Mutating a nanobody against a Deinococcus DUF3887 protein

The target was a DUF3887 domain-containing protein from Deinococcus wulumuqiensis, possibly just one domain of it.

Target sequence: MAGLALAGCAPRASQTQAALPVTPLGEPEYRALIAPFSEDLQALGVQVERASVYRYTGTAPDAFAQATREFYQRYPGFCPLQGGFFAAENRPVFLTLAARGTEIRGFVYDQAERPRLPFAYFEGRSRETLGPAVCPPREGR

Starting nanobody sequence: QVQLVESGGGLVQPGRSLRLSCAASGYTSRFLYMAWYRQAPGKQRELVASITIVGSTNYADSVKGRFTISRDNGKNTVYLQMNSLKPEDTAVYYCNVGGGSYWGQGTQVTVSS

Folding the sequences together gives this model.
Amino acid sequence: MAGLALAGCAPRASQTQAALPVTPLGEPEYRALIAPFSEDLQALGVQVERASVYRYTGTAPDAFAQATREFYQRYPGFCPLQGGFFAAENRPVFLTLAARGTEIRGFVYDQAERPRLPFAYFEGRSRETLGPAVCPPREGR
Amino acid sequence: QVQLVESGGGLVQPGRSLRLSCAASGYTSRFLYMAWYRQAPGKQRELVASITIVGSTNYADSVKGRFTISRDNGKNTVYLQMNSLKPEDTAVYYCNVGGGSYWGQGTQVTVSS
């Protein structure tokens, strides 16, 4: 019952992690999604330790914006480091990183496979400190 | 505290060249993404060129073949070589790093006869 107490007493915010209807994907889909960034991540000294990969299964036209918003809300103590599109011949793949010291959180999204919006959240570490230990409040005050 | 210092702007005649530089300081790591944006009077700020840490580049259609972006990762510095300048290139050029998180003050480029 202790494990069920965690499930029954867990903060409700942790239960709403998937605000979008999604189907989990596996390692082959993750590898395809991250491939355009693999050399850049290695050059930055980032090693990915865990990833959750999803395919959007709904019809909302703003799924990318919602997934991006959830990423930033999930990690409020992390500083955004990088956002941008790395276009590969009409196939924009979006990557953003956030950091807290050497702790890295990432979000990657392939807009070229619409409407089946595959995306991943990943967690890892960097060899060097990439951001401050505590991210100051942003301009959105 | 990250600071970006742009340099290399100025007034030049059409067909001439300028080289812009932007040095980032106050940040202990290298940036994944560095870019140049520009804003002409009365227009929206637009991406001119970008470069990743491994040297992958992207250019606006209006500058392809004329402008070249490069970077020195050891110095956290990004450059923009601007050749065959046209009056339409007249703008304030802004250095950007961190995917929009850090911006320079801008350097004026004016191309006129």

The site combined a helical stretch spanning target E39 to L44, strand residues including C79 to G83, L95 and L97, and loop residues including G84 to A87 and R127 to A133. Numbering ran sequentially along each chain, not by an antibody scheme.

All structures and binding outcomes here were computed, and none was measured. Each trial was compared with the current lead, the best design so far. Initially this was the starting nanobody, which could not be reliably placed on the target.

Trial 1 made R30L in CDR1. For binding to the target, this mutation was predicted to be inconsequential. The leucine only grazed target L44, apparently too little to matter, and was not kept.

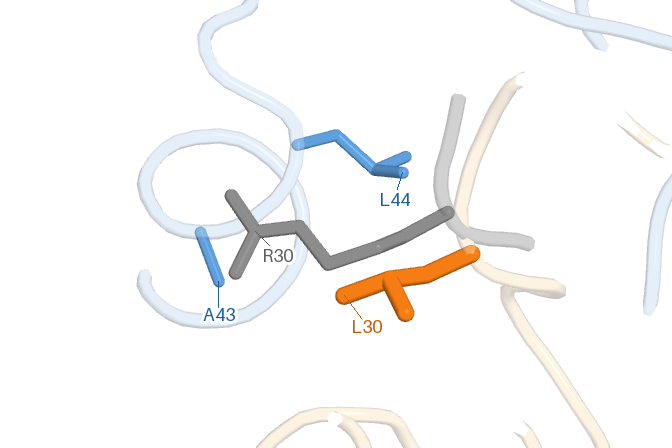
R30L near target A43 and L44, with the old side chain gray, the new one orange and target residues blue. The close-ups each come from a single predicted structure, whose polar contacts are dashed; the text counts only contacts that most of the models share.

Trial 2 paired R30N with G98R in CDR3. With both in place, the prediction left the current lead as the better binder. Neither design settled on the target, so contacts could not explain the difference.

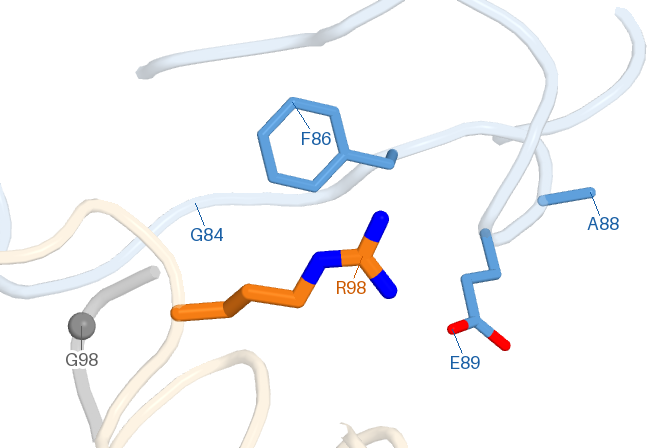
G98R near target G84, F86, A88 and E89, with the old binder overlaid on the new pose.

Trial 3 combined R30N, V54F in CDR2, and G99P and S101T in CDR3. When introduced together, they impaired predicted binding. The set added an aromatic ring and a backbone-stiffening proline, but without a dependable pose no cause could be assigned.

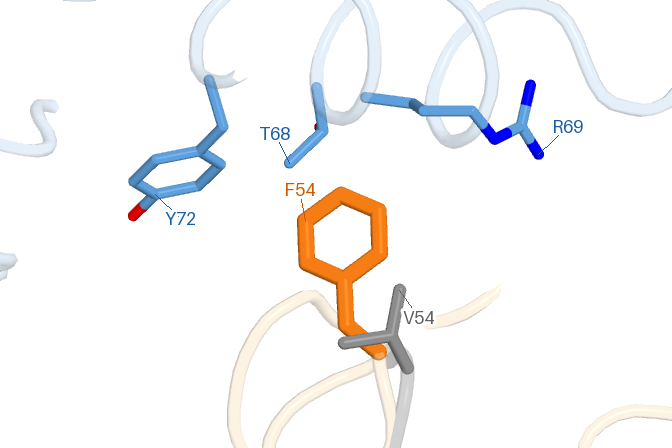
V54F near target T68, R69 and Y72, with the old binder overlaid on the new pose.

Trial 4 made S29I and F31E in CDR1. Their effect on computed binding was negative. One position became hydrophobic and the other acidic, while the nanobody's placement stayed too uncertain to interpret.

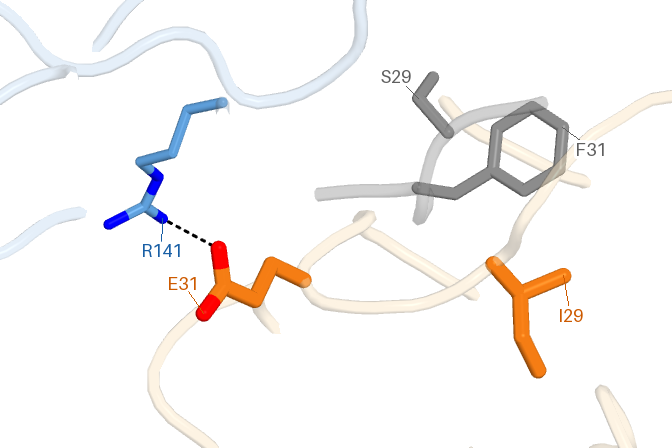
F31E and S29I with target R141, the old binder overlaid on the new pose.

Trial 5 made Y27H and Y33N, also in CDR1. For modelled binding, the pair was harmful. Both tyrosines gave way to smaller polar residues, with no trustworthy contacts to show why that mattered. The starting design remained the current lead.

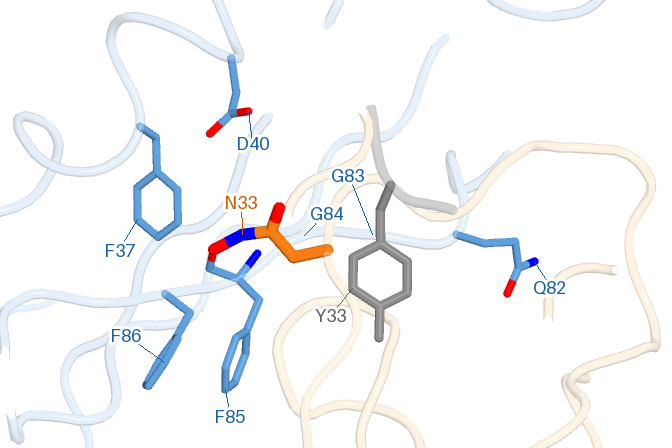
Y33N with target F37, D40 and Q82 to F86.

Trial 6 made N58L in CDR2. With this mutation, the current lead was outperformed in predicted binding. The nanobody now had a credible pose, with its L58 resting against target F85 and A87. These nonpolar residues probably suited leucine better than asparagine's polar amide. N58L was carried forward.

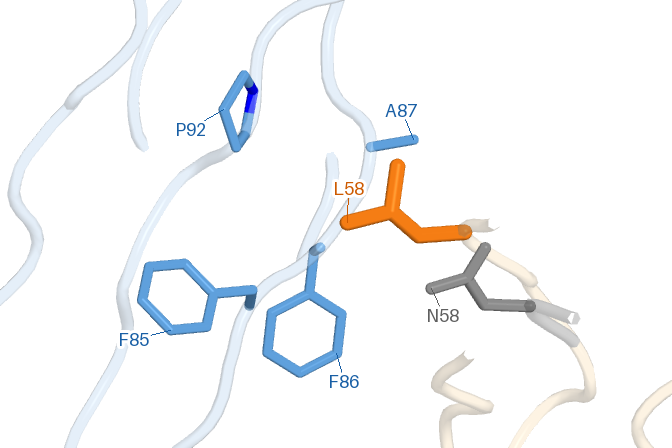
N58L with target F85, F86, A87 and P92.

Trial 7 made T28R and F31L in CDR1. When introduced together, they improved predicted binding. Binder T28 had hydrogen-bonded to the backbone of target G131. Arginine kept the backbone-to-backbone link there and also reached target A133, lying against it and bonding to its backbone. A long hydrogen-bond donor plausibly suited this loop's exposed carbonyls.

Binder L31 packed against target Q82, which F31 had only brushed. Elsewhere, binder G26 gained a backbone bond to target A133, while binder G98 lost one to target G83. The pair entered the current lead with the credit shared.

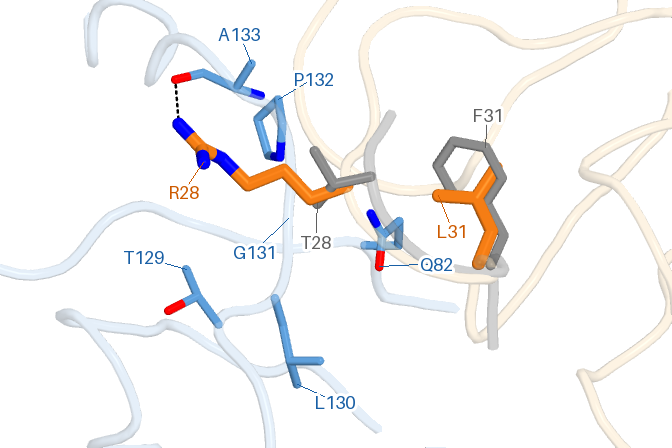
T28R and F31L with target Q82 and T129 to A133.

Trial 8 combined S29G, L32I and Y33M in CDR1 with G100N in CDR3. Their effect on computed binding was positive. Like the leucine before it, binder I32 nestled against target D40, L44, F86 and L97, but it traded target L95 for L41 and Q82. Binder Y33 had lain along target G83 to F85, whereas the flexible M33 met target F86. The binder backbone at both positions now hydrogen-bonded to target Q82.

Binder position 29 remained marginal, and N100 only skimmed target R141. Binder Y27 gained a bond to target Q82 and R28 another to the target G131 backbone, while G26 lost its bond. A better fit around the hydrophobic patch may have helped, though no mutation was isolated. All four were kept.

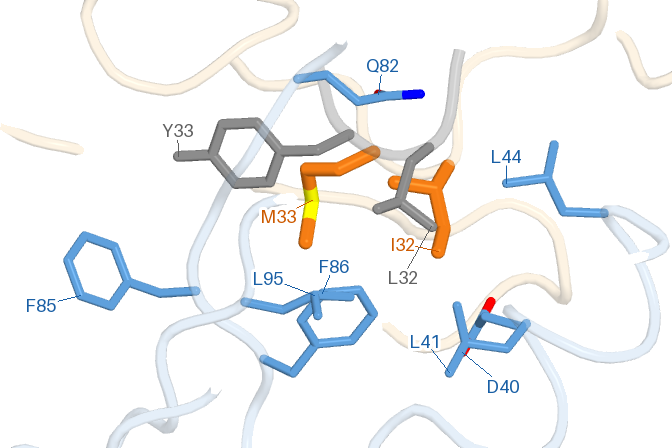
L32I and Y33M with target D40, L41, L44, Q82, F85, F86 and L95.

Trial 9 made R30K and G99S. For binding to the target, the pair was predicted to make little difference. Binder R30 had hydrogen-bonded to the backbone of target A43, whereas lysine merely grazed target L44. Binder position 99 lost its backbone bond to target G83, and Y27 its bond to target Q82. These bonds seemed dispensable at this stage, and the current lead stood.

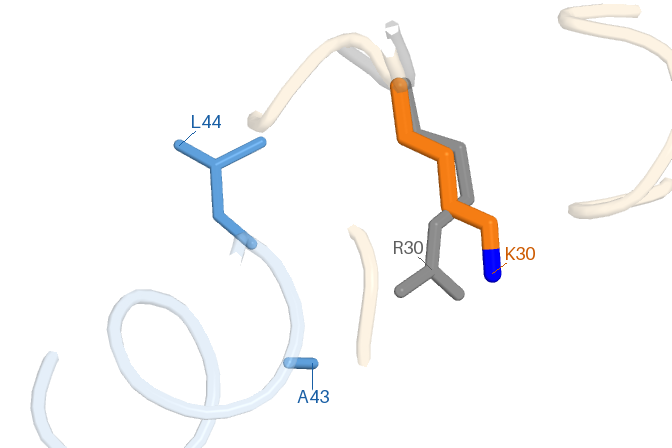
R30K with target A43 and L44.

Trial 10 made L31N and V54R. With both mutations, the current lead was far outperformed in predicted binding. Binder V54 had sat against target E39 and D40, with a backbone hydrogen bond to D40. Arginine preserved all this and added salt bridges to both acids. Charge pairing was the likeliest source of the gain, although V54R was never tested alone.

Binder N31 gave up the packing on target Q82 and only brushed target L44. Binder R28 engaged more of target T129 to G131, while Y27 and I32 lost their bonds to target Q82, and I32 left target L41. This design became the current lead.

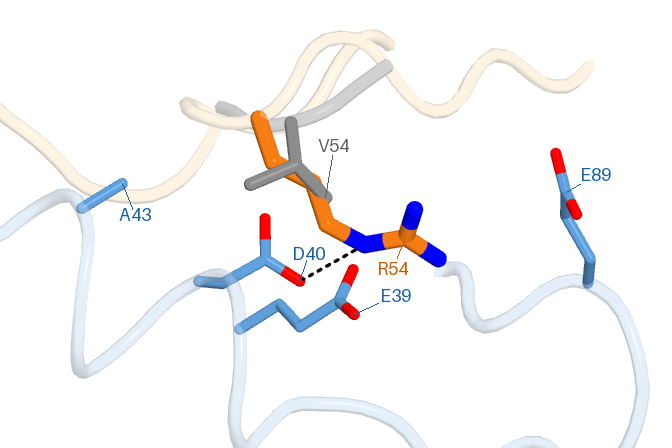
V54R with target E39, D40, A43 and E89.

Trial 11 made G98L. When introduced into this binder, it severely impaired predicted binding. The glycine had formed a backbone-to-backbone hydrogen bond with target G83. Leucine instead packed on target L44, G83, L95 and L97, but in a different pose. Its bulk probably did not fit the existing arrangement, and new hydrophobic contacts did not compensate.

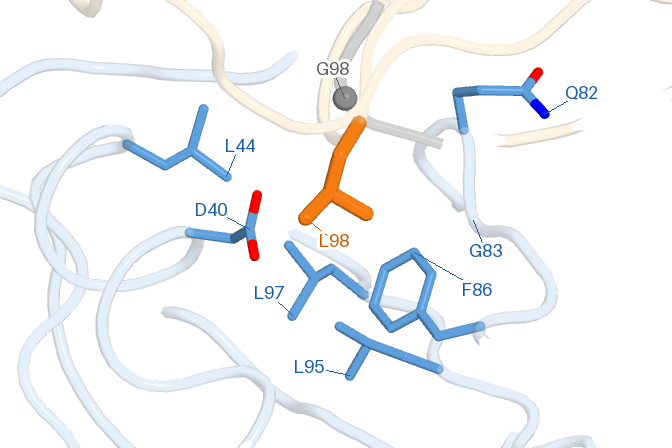
G98L with target L44, G83, L95 and L97, the old binder overlaid on the new pose.

Trial 12 made R28S and G98R. Their effect on computed binding was strongly negative, and no reliable pose remained. Serine was presumably too short to replace arginine's packing and hydrogen bonds along target T129 to A133. Arginine at binder position 98 may also have crowded the approach to target G83.

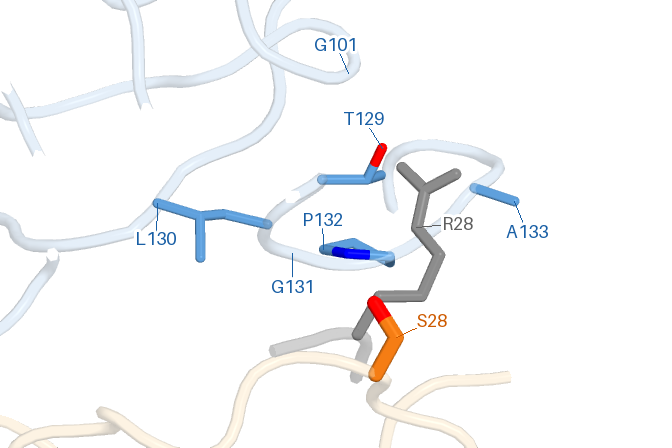
R28S with target T129 to A133, the variant overlaid on the earlier pose.

Trial 13 made T52S in CDR2 and N100L. For modelled binding, the pair was very harmful. Binder T52 had hydrogen-bonded to target D40 and packed against D40 and F86, and serine lacked its methyl group. Binder N100 had rested on target G83, bonding backbone to backbone, and asparagine may have supported a loop shape that leucine could not. The variant's placement was too uncertain to separate these explanations.

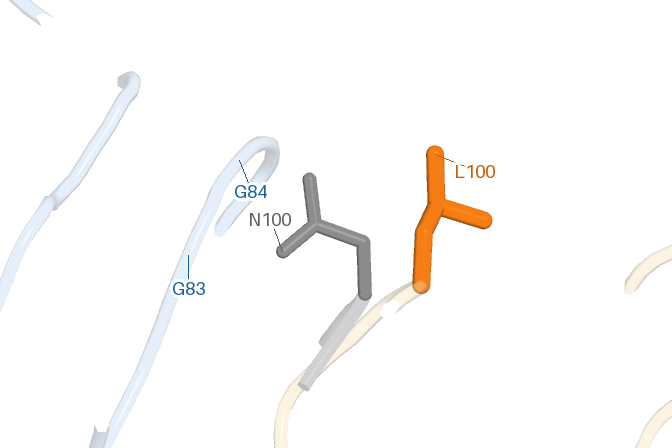
N100L with target G83 and G84, the variant overlaid on the earlier pose.

Trial 14 combined R28L, G29S, R30Y and S101E. With these mutations, the prediction left the current lead as much the better binder, and the variant had no dependable pose. Leucine's side chain could not donate hydrogen bonds as binder R28 had. Tyrosine could not reproduce the salt bridge that binder R30 now made with target E128, despite the like charge of target R127 nearby. Binder G29 and S101 had made only glancing contact, so the arginines were the likelier losses.

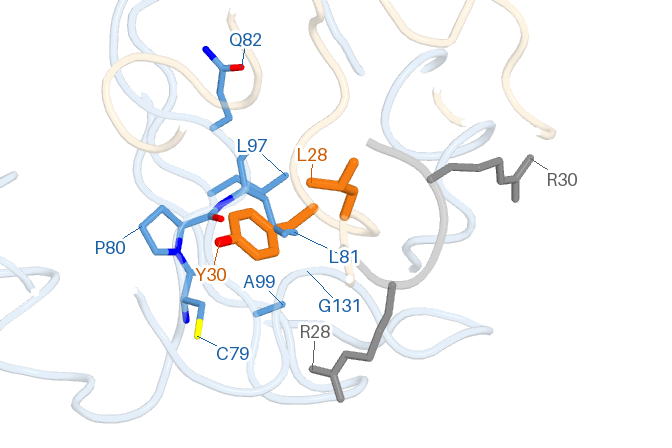
R28L and R30Y with target C79 to Q82, L97 and G131, the variant overlaid on the earlier pose.

Trial 15 combined R28Q, G29N, N31F and G98R. When introduced together, they sharply impaired predicted binding and left the pose unresolved. Glutamine could donate hydrogen bonds but had less reach than arginine toward the target loop around G131. Binder G29 and N31 had been peripheral, but added bulk there or at position 98 could also have contributed.

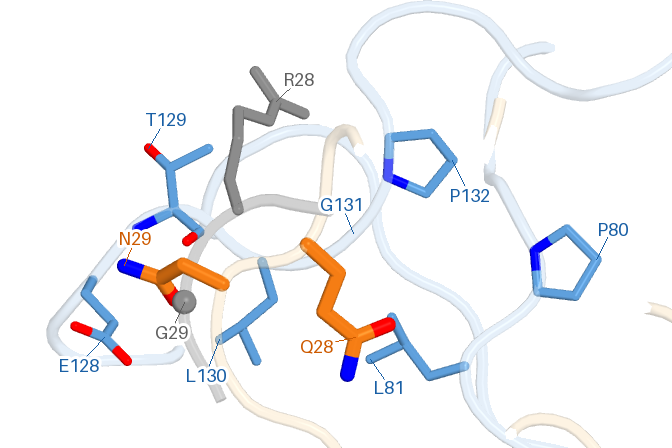
R28Q and G29N with target P80, L81 and E128 to P132, the variant overlaid on the earlier pose.

Trial 16 made G99D. Its effect on computed binding was strongly negative. The glycine had only skimmed target Q82 and G83, whereas aspartate pressed against target P80. Binder N100 lost its backbone bond to target G83, and R28 lost a bond to target L130 and packing on G131. Since serine had been tolerated in an earlier lead, aspartate's charge or greater size may have displaced the loop.

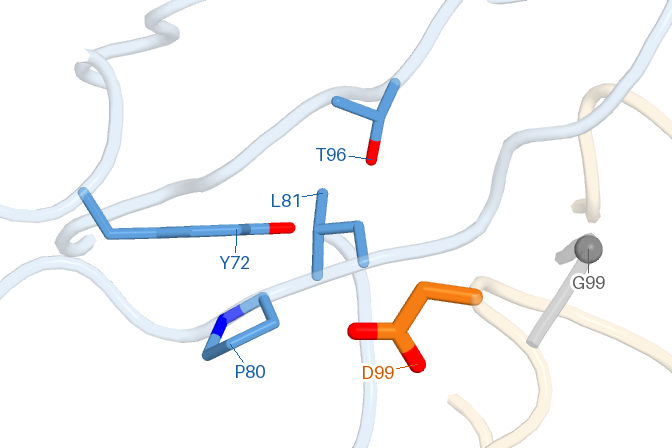
G99D with target Y72, P80, L81 and T96, the old binder overlaid on the new pose.

Trial 17 combined R28Q, G29D, S56G and Y102N. For predicted binding, the set was very harmful, and no credible pose emerged. Besides shortening binder R28, it removed the ring of binder Y102, which had packed against target P80, P132 and P136 while the residue hydrogen-bonded to the P80 backbone. Aromatic rings pair well with prolines, so either loss could have mattered. Binder G29 and S56 had scarcely met the target.

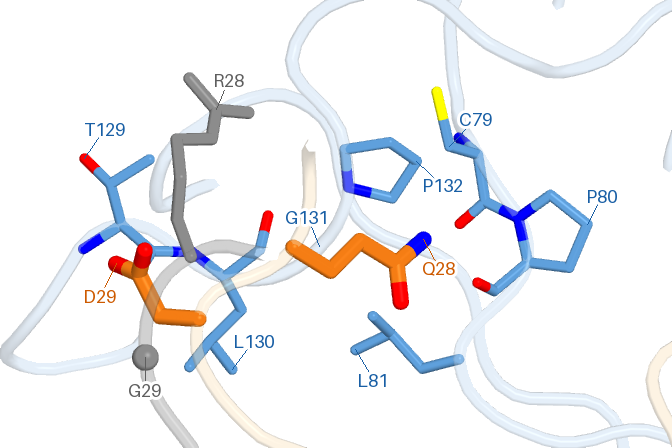
R28Q and G29D with target C79 to L81 and T129 to P132, the variant overlaid on the earlier pose.

The best design overall came from trial 10 and was predicted to bind far better than the start, with a confidently modelled interface. It carried T28R, S29G, F31N, L32I, Y33M, V54R, N58L and G100N.

Final sequence: QVQLVESGGGLVQPGRSLRLSCAASGYRGRNIMMAWYRQAPGKQRELVASITIRGSTLYADSVKGRFTISRDNGKNTVYLQMNSLKPEDTAVYYCNVGGNSYWGQGTQVTVSS

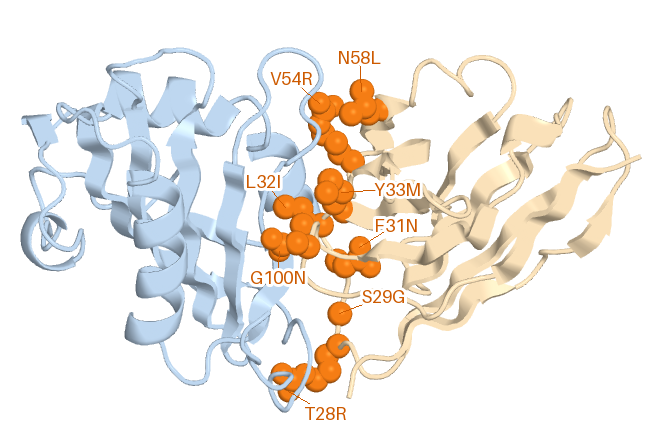
The final complex, with the target pale blue, the binder pale orange and side chains that differ from the start as orange spheres.

Against this target, the predictions favored arginine at binder position 54 facing target E39 and D40, and at 28 following the target backbone from L130 to P132. They favored nonpolar side chains at binder positions 32, 33 and 53 around target L44 and F86, and leucine at 58 beside target A87. The interface also used binder T52 to bond with target D40, R30 to pair with target E128, and the rings of Y27 and Y102 against target prolines. Of all these, only leucine at 58 was isolated as a gain.

Near target G83, the predictions favored a compact CDR3, with glycine at 98, a small uncharged residue at 99 and asparagine at 100. They argued most directly against bulk at 98 and aspartate at 99, and every replacement of binder R28 fared badly, though always alongside other mutations.